Target, the molybdopterin synthase subunit MoaD from Cytophaga: MKVHVFAALKDVMPAALELNATDIRTIRELKETLLLTYPDAVTLLNACRFSSEKEILPLEKEITDYENIFVIPPSSGG

Starting nanobody, numbered sequentially along the chain: QVQLVESGGGLVQAGGSLRLSCAASGRTFSRLNTAWFRQAPGKEREFVAAVKNDGSTYYADSVKGRFTISRDNAKNTVFLQMNSLKPEDTAVYYCAATPALSRGPERIVTLYWGQGTQVTVSS

Here is the predicted structure of the unmutated complex.
């Protein structure tokens, strides 16, 4: 599974990441892992939404069924 | 494998202070990024503070200026000094750790978690 980040997140973490851990089961656990791995991004990550190709994913969603997950920061008004 | 054990929680009046400790074992501590998270009843677990293996520190906005994270590599311990405590700081506090990423392939690995220690701030 790949995790893709966008916009300002690319300034503080890699644009694409491979998820290789068997213990990350949900979007919440993915978010917590990113927060510790890339703490420079904490403010942005806390405001981000997580998505598949088709829909926004709630934090309780299981991630084992997805090939790609997208981390979408909030729109910035200039 | 890493094992994490928190201690130092308890009951304290608003405006008071507590110091949490997290002892790590089983892996080279100097190669870990470490953090504190907390979970209040009925709320999602939230990031509190992190210290990277290089000593850089990061804080949630809600705790900046009040909490200080630090680490002692000789004791394999990370600390959270909590000052000016508020009732809203009441939560179970969890220590977490992950290996610091190298320059190799970008990979996400799971966090190691402690069992938690309760902090209760009375008004």
């Amino acid at each position: 599974m790949k995790v893709h980040v966008f916009a300002a997140l690319k300034d503080v973490m890699p644009a694409a990441l491979e998820l290789n851990a068997t213990d990350i089961r949900t979007i919440r656990e993915l978010k917590e892992t990113l927060l510790l791995t890339y703490p420079d991004a904490v403010t942005l990550l806390n405001a981000c939404r997580f998505s598949s190709e088709k829909e926004i994913l709630p934090l309780e969603k299981e991630i084992t069924d997805y090939e790609n997950i997208f981390v979408i920061p909030p729109s910035s008004g200039g | 494998q890493v094992q994490l054990v928190e201690s130092g929680g308890g009951l304290v009046q608003a405006g008071g202070s507590l110091r949490l400790s997290c002892a790590a074992s089983g892996r080279t501590f100097s190669r870990l990024n470490t953090a504190w998270f907390r979970q209040a009843p009925g709320k999602e677990r939230e990031f509190v503070a992190a210290v990277k293996n290089d000593g850089s520190t990061y804080y949630a906005d809600s705790v900046k200026g009040r909490f200080t994270i630090s680490r002692d590599n000789a004791k394999n311990t990370v600390f959270l000094q909590m000052n000016s405590l508020k009732p809203e700081d009441t939560a179970v506090y969890y220590c977490a750790a992950t290996p610091a990423l190298s320059r190799g392939p970008e990979r996400i690995v799971t966090l190691y978690w402690g069992q938690g220690t309760q902090v209760t701030v009375s008004s």

The site centred on a target helix bearing Glu32, Thr33, Leu35 and Leu36, flanked by the Leu17–Leu19 strand and the Tyr38–Asp40 loop. The nanobody laid its framework against the helix, CDR2 against the loop and CDR3 along the strand. All structures and effects here were computed, and none was confirmed by experiment.

## Mutant 1

A50Y, T110Y and L111F together likely disfavored complex formation severely. In CDR2, Ala50 had grazed target Leu36 and Pro39; in CDR3, Thr110 had rested on target Asp23, and Leu111 on the helix. Three new rings may have crowded the interface, but no reliable pose emerged to show it.

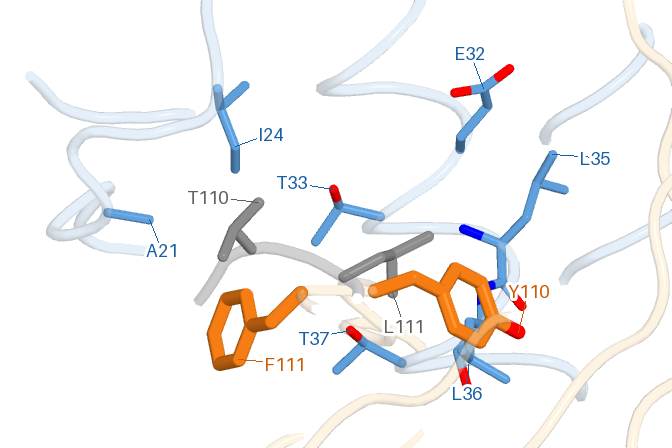
L111F and T110Y laid onto the earlier pose near target Glu32, Thr33 and Leu36, with old side chains gray, new ones orange and target residues blue. Dashes in these pictures mark polar contacts in a single prediction; only those that persist from model to model count as bonds in the text.

## Mutant 2

With T34D, A35L and R107N introduced, predicted affinity fell sharply, and the binding mode became uncertain. CDR1's Thr34 had skimmed target Leu36 and Ala35 had packed against it, while CDR3's Arg107 had brushed target Glu18. Charge or bulk beside that leucine could have been responsible.

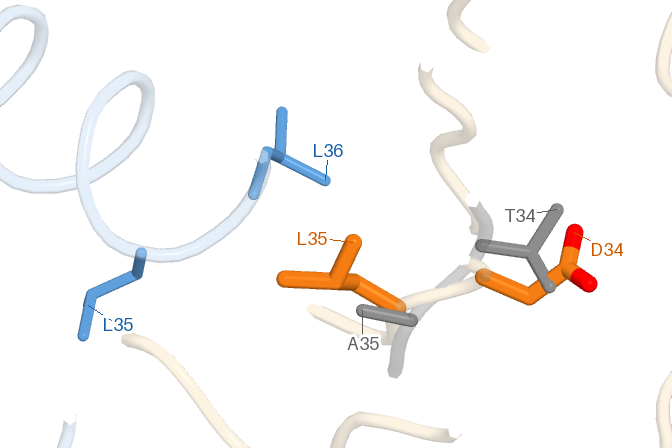
A35L and T34D with target Leu35 and Leu36.

## Mutant 3

In the A35K, A97H, I108L mutant, modelled recognition was far poorer than in the incumbent, with no credible pose. Both alanines had bordered target Leu36, an awkward neighbor for large polar groups. CDR3's Ile108 had lain among target Val3, Leu17, Leu19, Thr33 and Leu34. The three effects could not be separated.

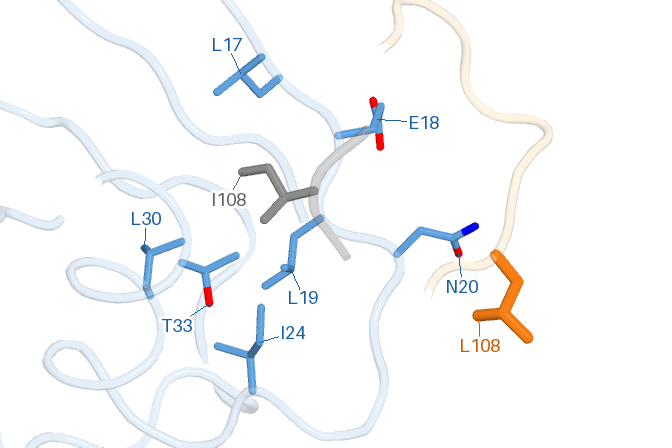
I108L laid onto the earlier pose near target Leu17, Leu19 and Thr33.

## Mutant 4

Y58F, R107H and T110Y likely disfavored the complex heavily. CDR2's Tyr58 had covered target Pro39 and hydrogen-bonded to target Asp40, and phenylalanine lacks its hydroxyl. Yet T110Y also featured in mutant 1, and without a dependable pose the cause stayed open.

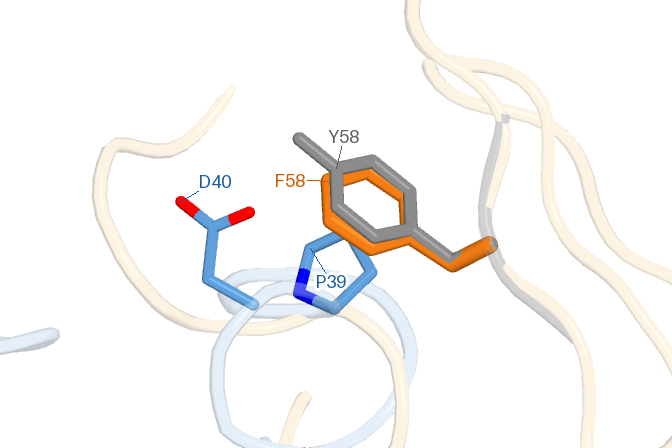
Y58F laid onto the earlier pose beside target Pro39 and Asp40.

## Mutant 5

With K52S, A97P and I108Y, expected affinity dropped steeply, and the model found no convincing placement. Serine shortened CDR2's Lys52, which had leaned on target Pro39. Proline may have distorted the base of CDR3, and tyrosine may have overfilled Ile108's niche.

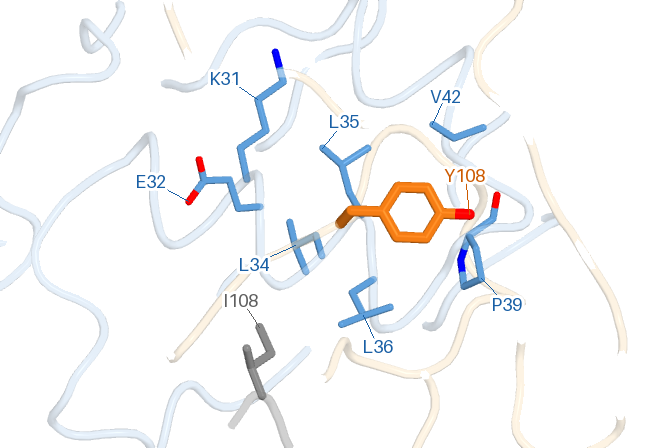
I108Y laid onto the earlier pose, with target Leu34, Leu35 and Leu36.

## Mutant 6

The T34M, E106G, V109G mutant was predicted to recognize the target better, and became the incumbent. Met34 still only grazed target Leu36, and Gly109 touched the target lightly. Gly106 gave up packing on target Pro14 and Leu17 but kept its backbone hydrogen bond to target Glu18. Perhaps the glycines let CDR3 settle more comfortably; the contacts offered no clear explanation.

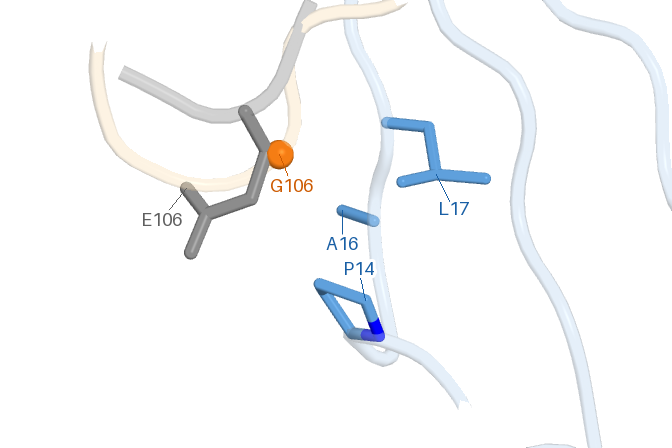
E106G with target Pro14, Ala16 and Leu17.

## Mutant 7

Y58I, A96T and G106Y likely disfavored complex formation. Tyr106 restored packing on target Pro14 and Leu17, Ile58 traded target Asp40 for Val42, and Thr96, at the base of CDR3, skimmed target Leu36 as alanine had. The regained packing did not make the combination worth keeping.

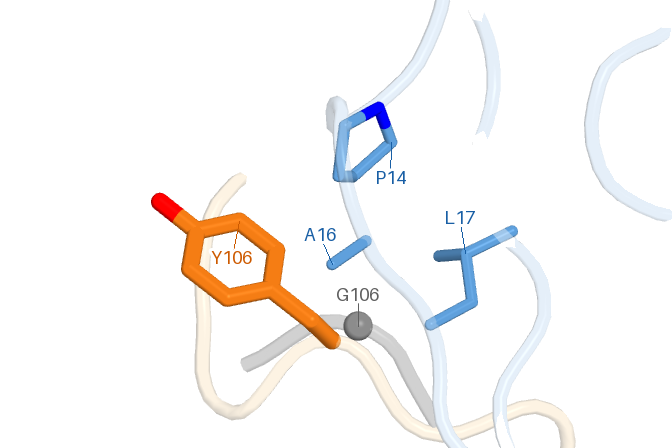
G106Y with target Pro14, Ala16 and Leu17.

## Mutant 8

With L101P alone, predicted affinity rose, giving a new incumbent. CDR3's Leu101 no longer had a stable partner in mutant 6, whereas proline packed against target Thr37 and Tyr38. Its ring probably suited the aromatic neighbor while stiffening the loop.

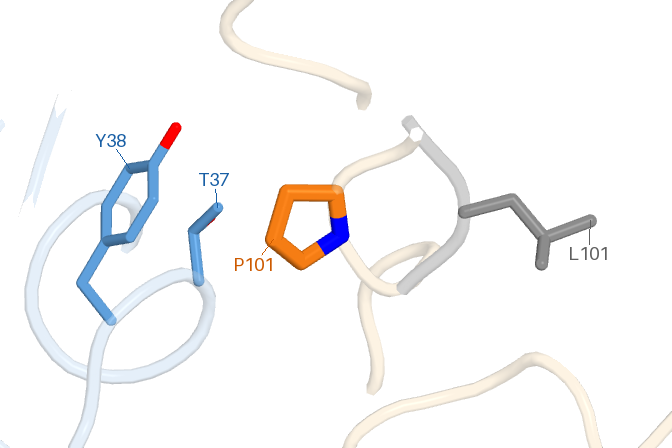
L101P near target Thr37 and Tyr38, with the old binder laid onto the new pose.

## Mutant 9

In the A96W mutant, modelled recognition was far poorer than in the incumbent. Alanine had just reached target Leu36; tryptophan packed on target Glu32 instead. The binder's Asn33, Ile108 and Leu111 lost contact with target Leu36, Val3 and Glu32 respectively, suggesting that the indole displaced its neighbors.

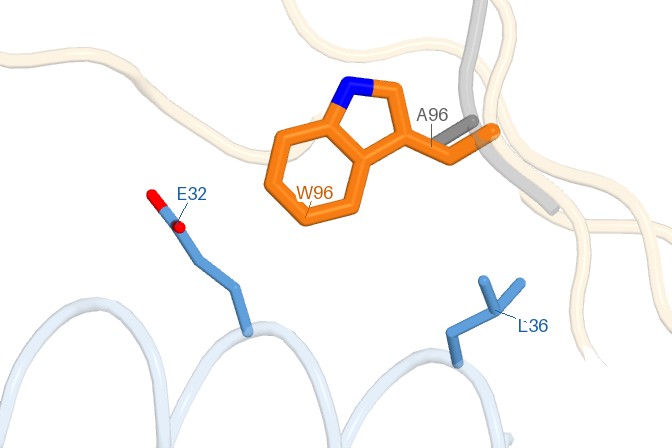
A96W with target Glu32 and Leu36.

## Mutant 10

P101I likely disfavored the complex. Isoleucine failed to hold proline's contacts with target Thr37 and Tyr38. Taken with the leucine result, this suggested that ring shape or backbone restraint mattered more than hydrophobicity.

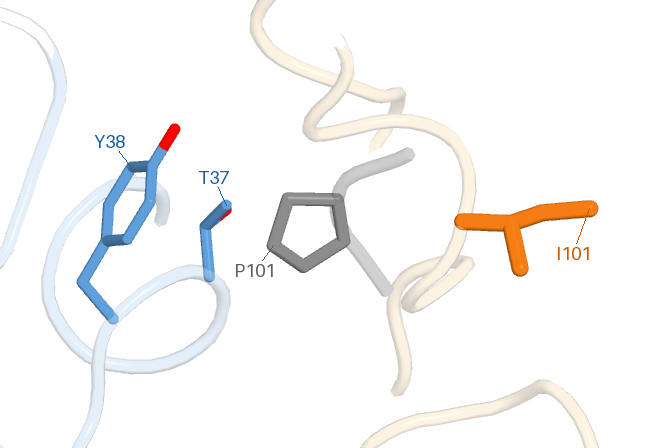
P101I with target Thr37 and Tyr38.

## Mutant 11

With Y58L, T98V and G109T, expected affinity fell. Leu58 kept target Pro39 but lost Asp40, and the binder's Ala50 slipped off that proline. CDR3's Val98 and Thr109 retained their predecessors' partners. Thinner coverage of the target loop may have outweighed a new hydrogen bond from binder Thr110 to target Asp23.

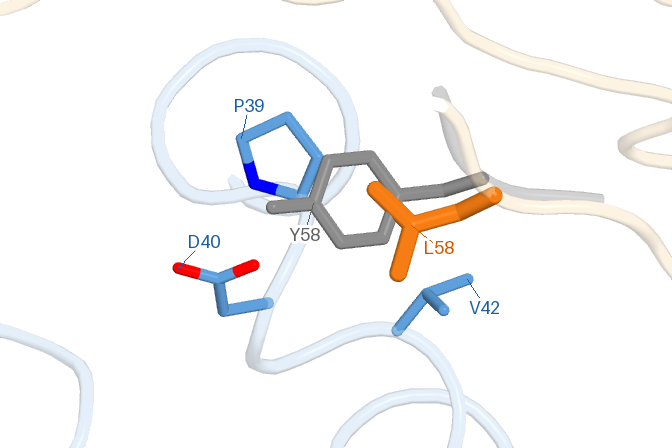
Y58L with target Pro39, Asp40 and Val42.

## Mutant 12

The T110P mutant showed improved predicted recognition and became the incumbent. Threonine had brushed target Ala21 and Asp23; proline brushed only Ala21. Its neighbors shifted: Ile108 exchanged target Val3 and Thr33 for Thr37, and Leu111 exchanged target Leu36 for Ile24. The benefit probably came from shaping CDR3.

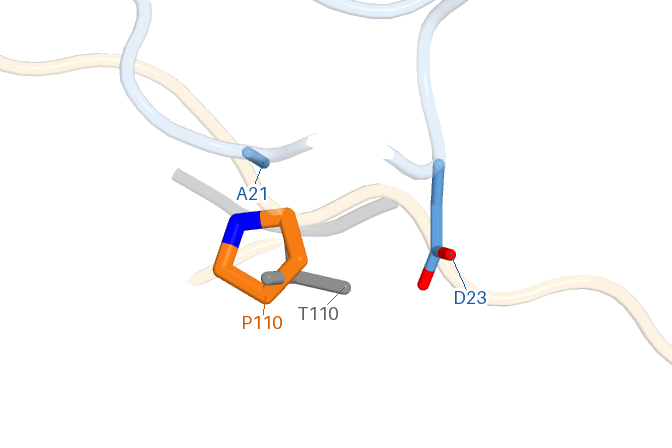
T110P with target Ala21 and Asp23.

## Mutant 13

P105T likely left complex formation about unaffected and was not kept. CDR3's Pro105 had made no lasting contact, and threonine only grazed target Pro14. Binder Ile108 lost packing on target Leu34 and Thr37, at no evident cost.

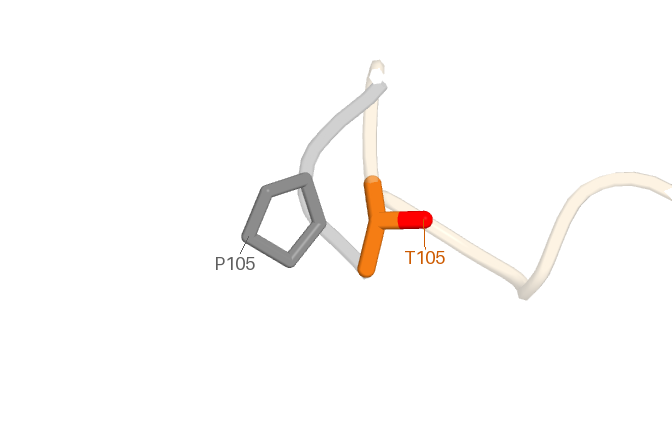
P105T, with no target residue close enough to be drawn.

## Mutant 14

With Y58W, predicted affinity held roughly steady, and the incumbent stayed. Tryptophan kept target Pro39 and swapped Asp40 for Val42, while binder Lys52 formed a salt bridge to Asp40. Either broad ring seemed able to cover the proline.

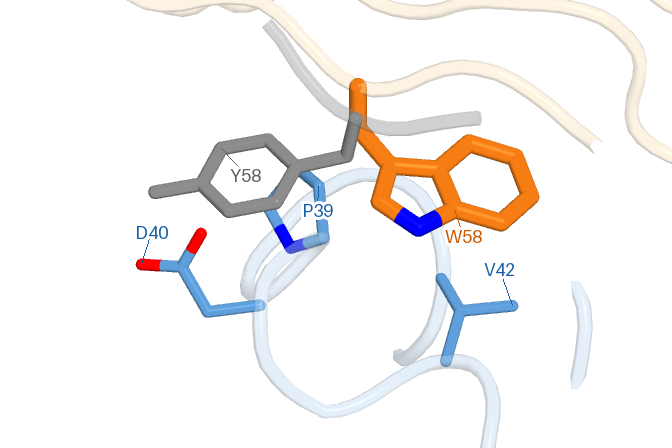
Y58W with target Pro39, Asp40 and Val42.

## Mutant 15

In the K52R, P101L, P110S mutant, modelled recognition was much poorer. Arg52 still packed on target Pro39, but Leu101 let go of target Thr37 and Tyr38. Ser110 touched the target only lightly, and Leu111 lost target Ile24. Removing two individually beneficial prolines was the likeliest cause.

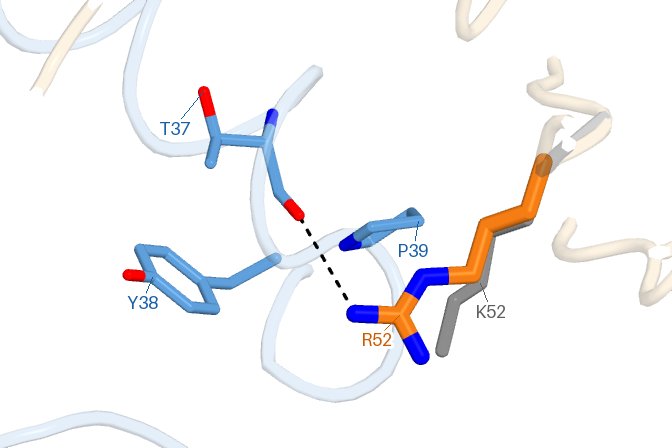
K52R with target Thr37, Tyr38 and Pro39.

## Mutant 16

L32Y, I108L and L111D together likely favored complex formation and were kept. CDR1's position 32 made no persistent contact before or after. Leu108 exchanged target Leu19 for Thr33 and preserved the backbone bond to target Glu18. Asp111 gave up packing on target Ile24 and Glu32 but hydrogen-bonded to target Thr33 and, through backbone, to Asp23. These bonds may have offset the nearness of two aspartates, though no mutation was isolated. I108L had evidently not been enough to doom mutant 3.

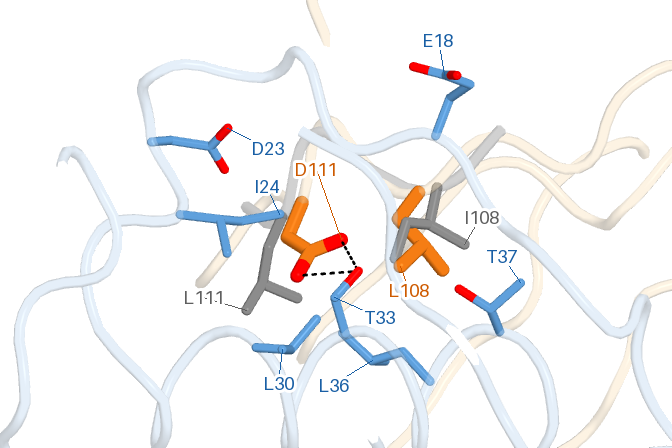
I108L and L111D with target Glu18, Asp23, Thr33 and Leu36.

## What the predictions favored

The best design was mutant 16, predicted to bind far better than the start, with a confidently modelled interface. It carried L32Y, T34M, L101P, E106G, I108L, V109G, T110P and L111D.

Final sequence: QVQLVESGGGLVQAGGSLRLSCAASGRTFSRYNMAWFRQAPGKEREFVAAVKNDGSTYYADSVKGRFTISRDNAKNTVFLQMNSLKPEDTAVYYCAATPAPSRGPGRLGPDYWGQGTQVTVSS

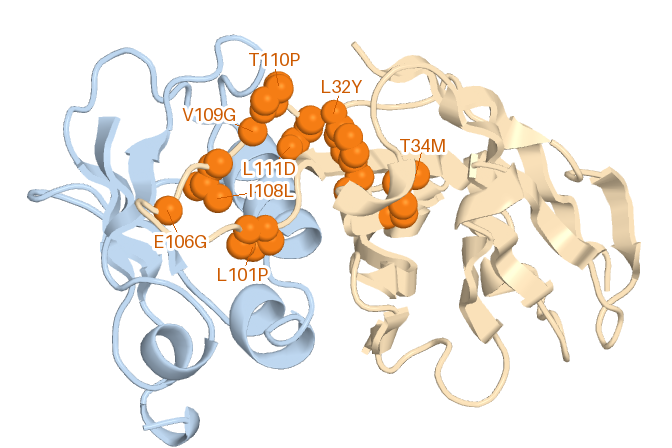
The final complex, with the target pale blue, the binder pale orange and side chains that differ from the start as orange spheres.

The predictions favored hydrophobic cover for the target helix, supplied by framework Phe37, Phe47 and Trp113, with binder Glu44 and Arg45 pairing with target Arg28 and Glu32. These framework positions were never varied. At target Pro39 and Asp40, the models accepted tyrosine or tryptophan at binder position 58, alongside Lys52; aliphatic replacements at 58 appeared only in losing combinations.

In CDR3, the clearest preferences were proline at 101, against target Thr37 and Tyr38, and proline at 110. The best model also paired the backbone of Gly106 and Leu108 with target Glu18, nestled an aliphatic side chain at 108 between strand and helix, and placed a hydrogen-bonding one at 111 beside target Thr33.

The predictions argued against giving up those prolines and against bulk near target Leu36. That warning was firmest for tryptophan at binder position 96, and only suggestive at 35, 50 and 97, where larger residues were tried solely in combination.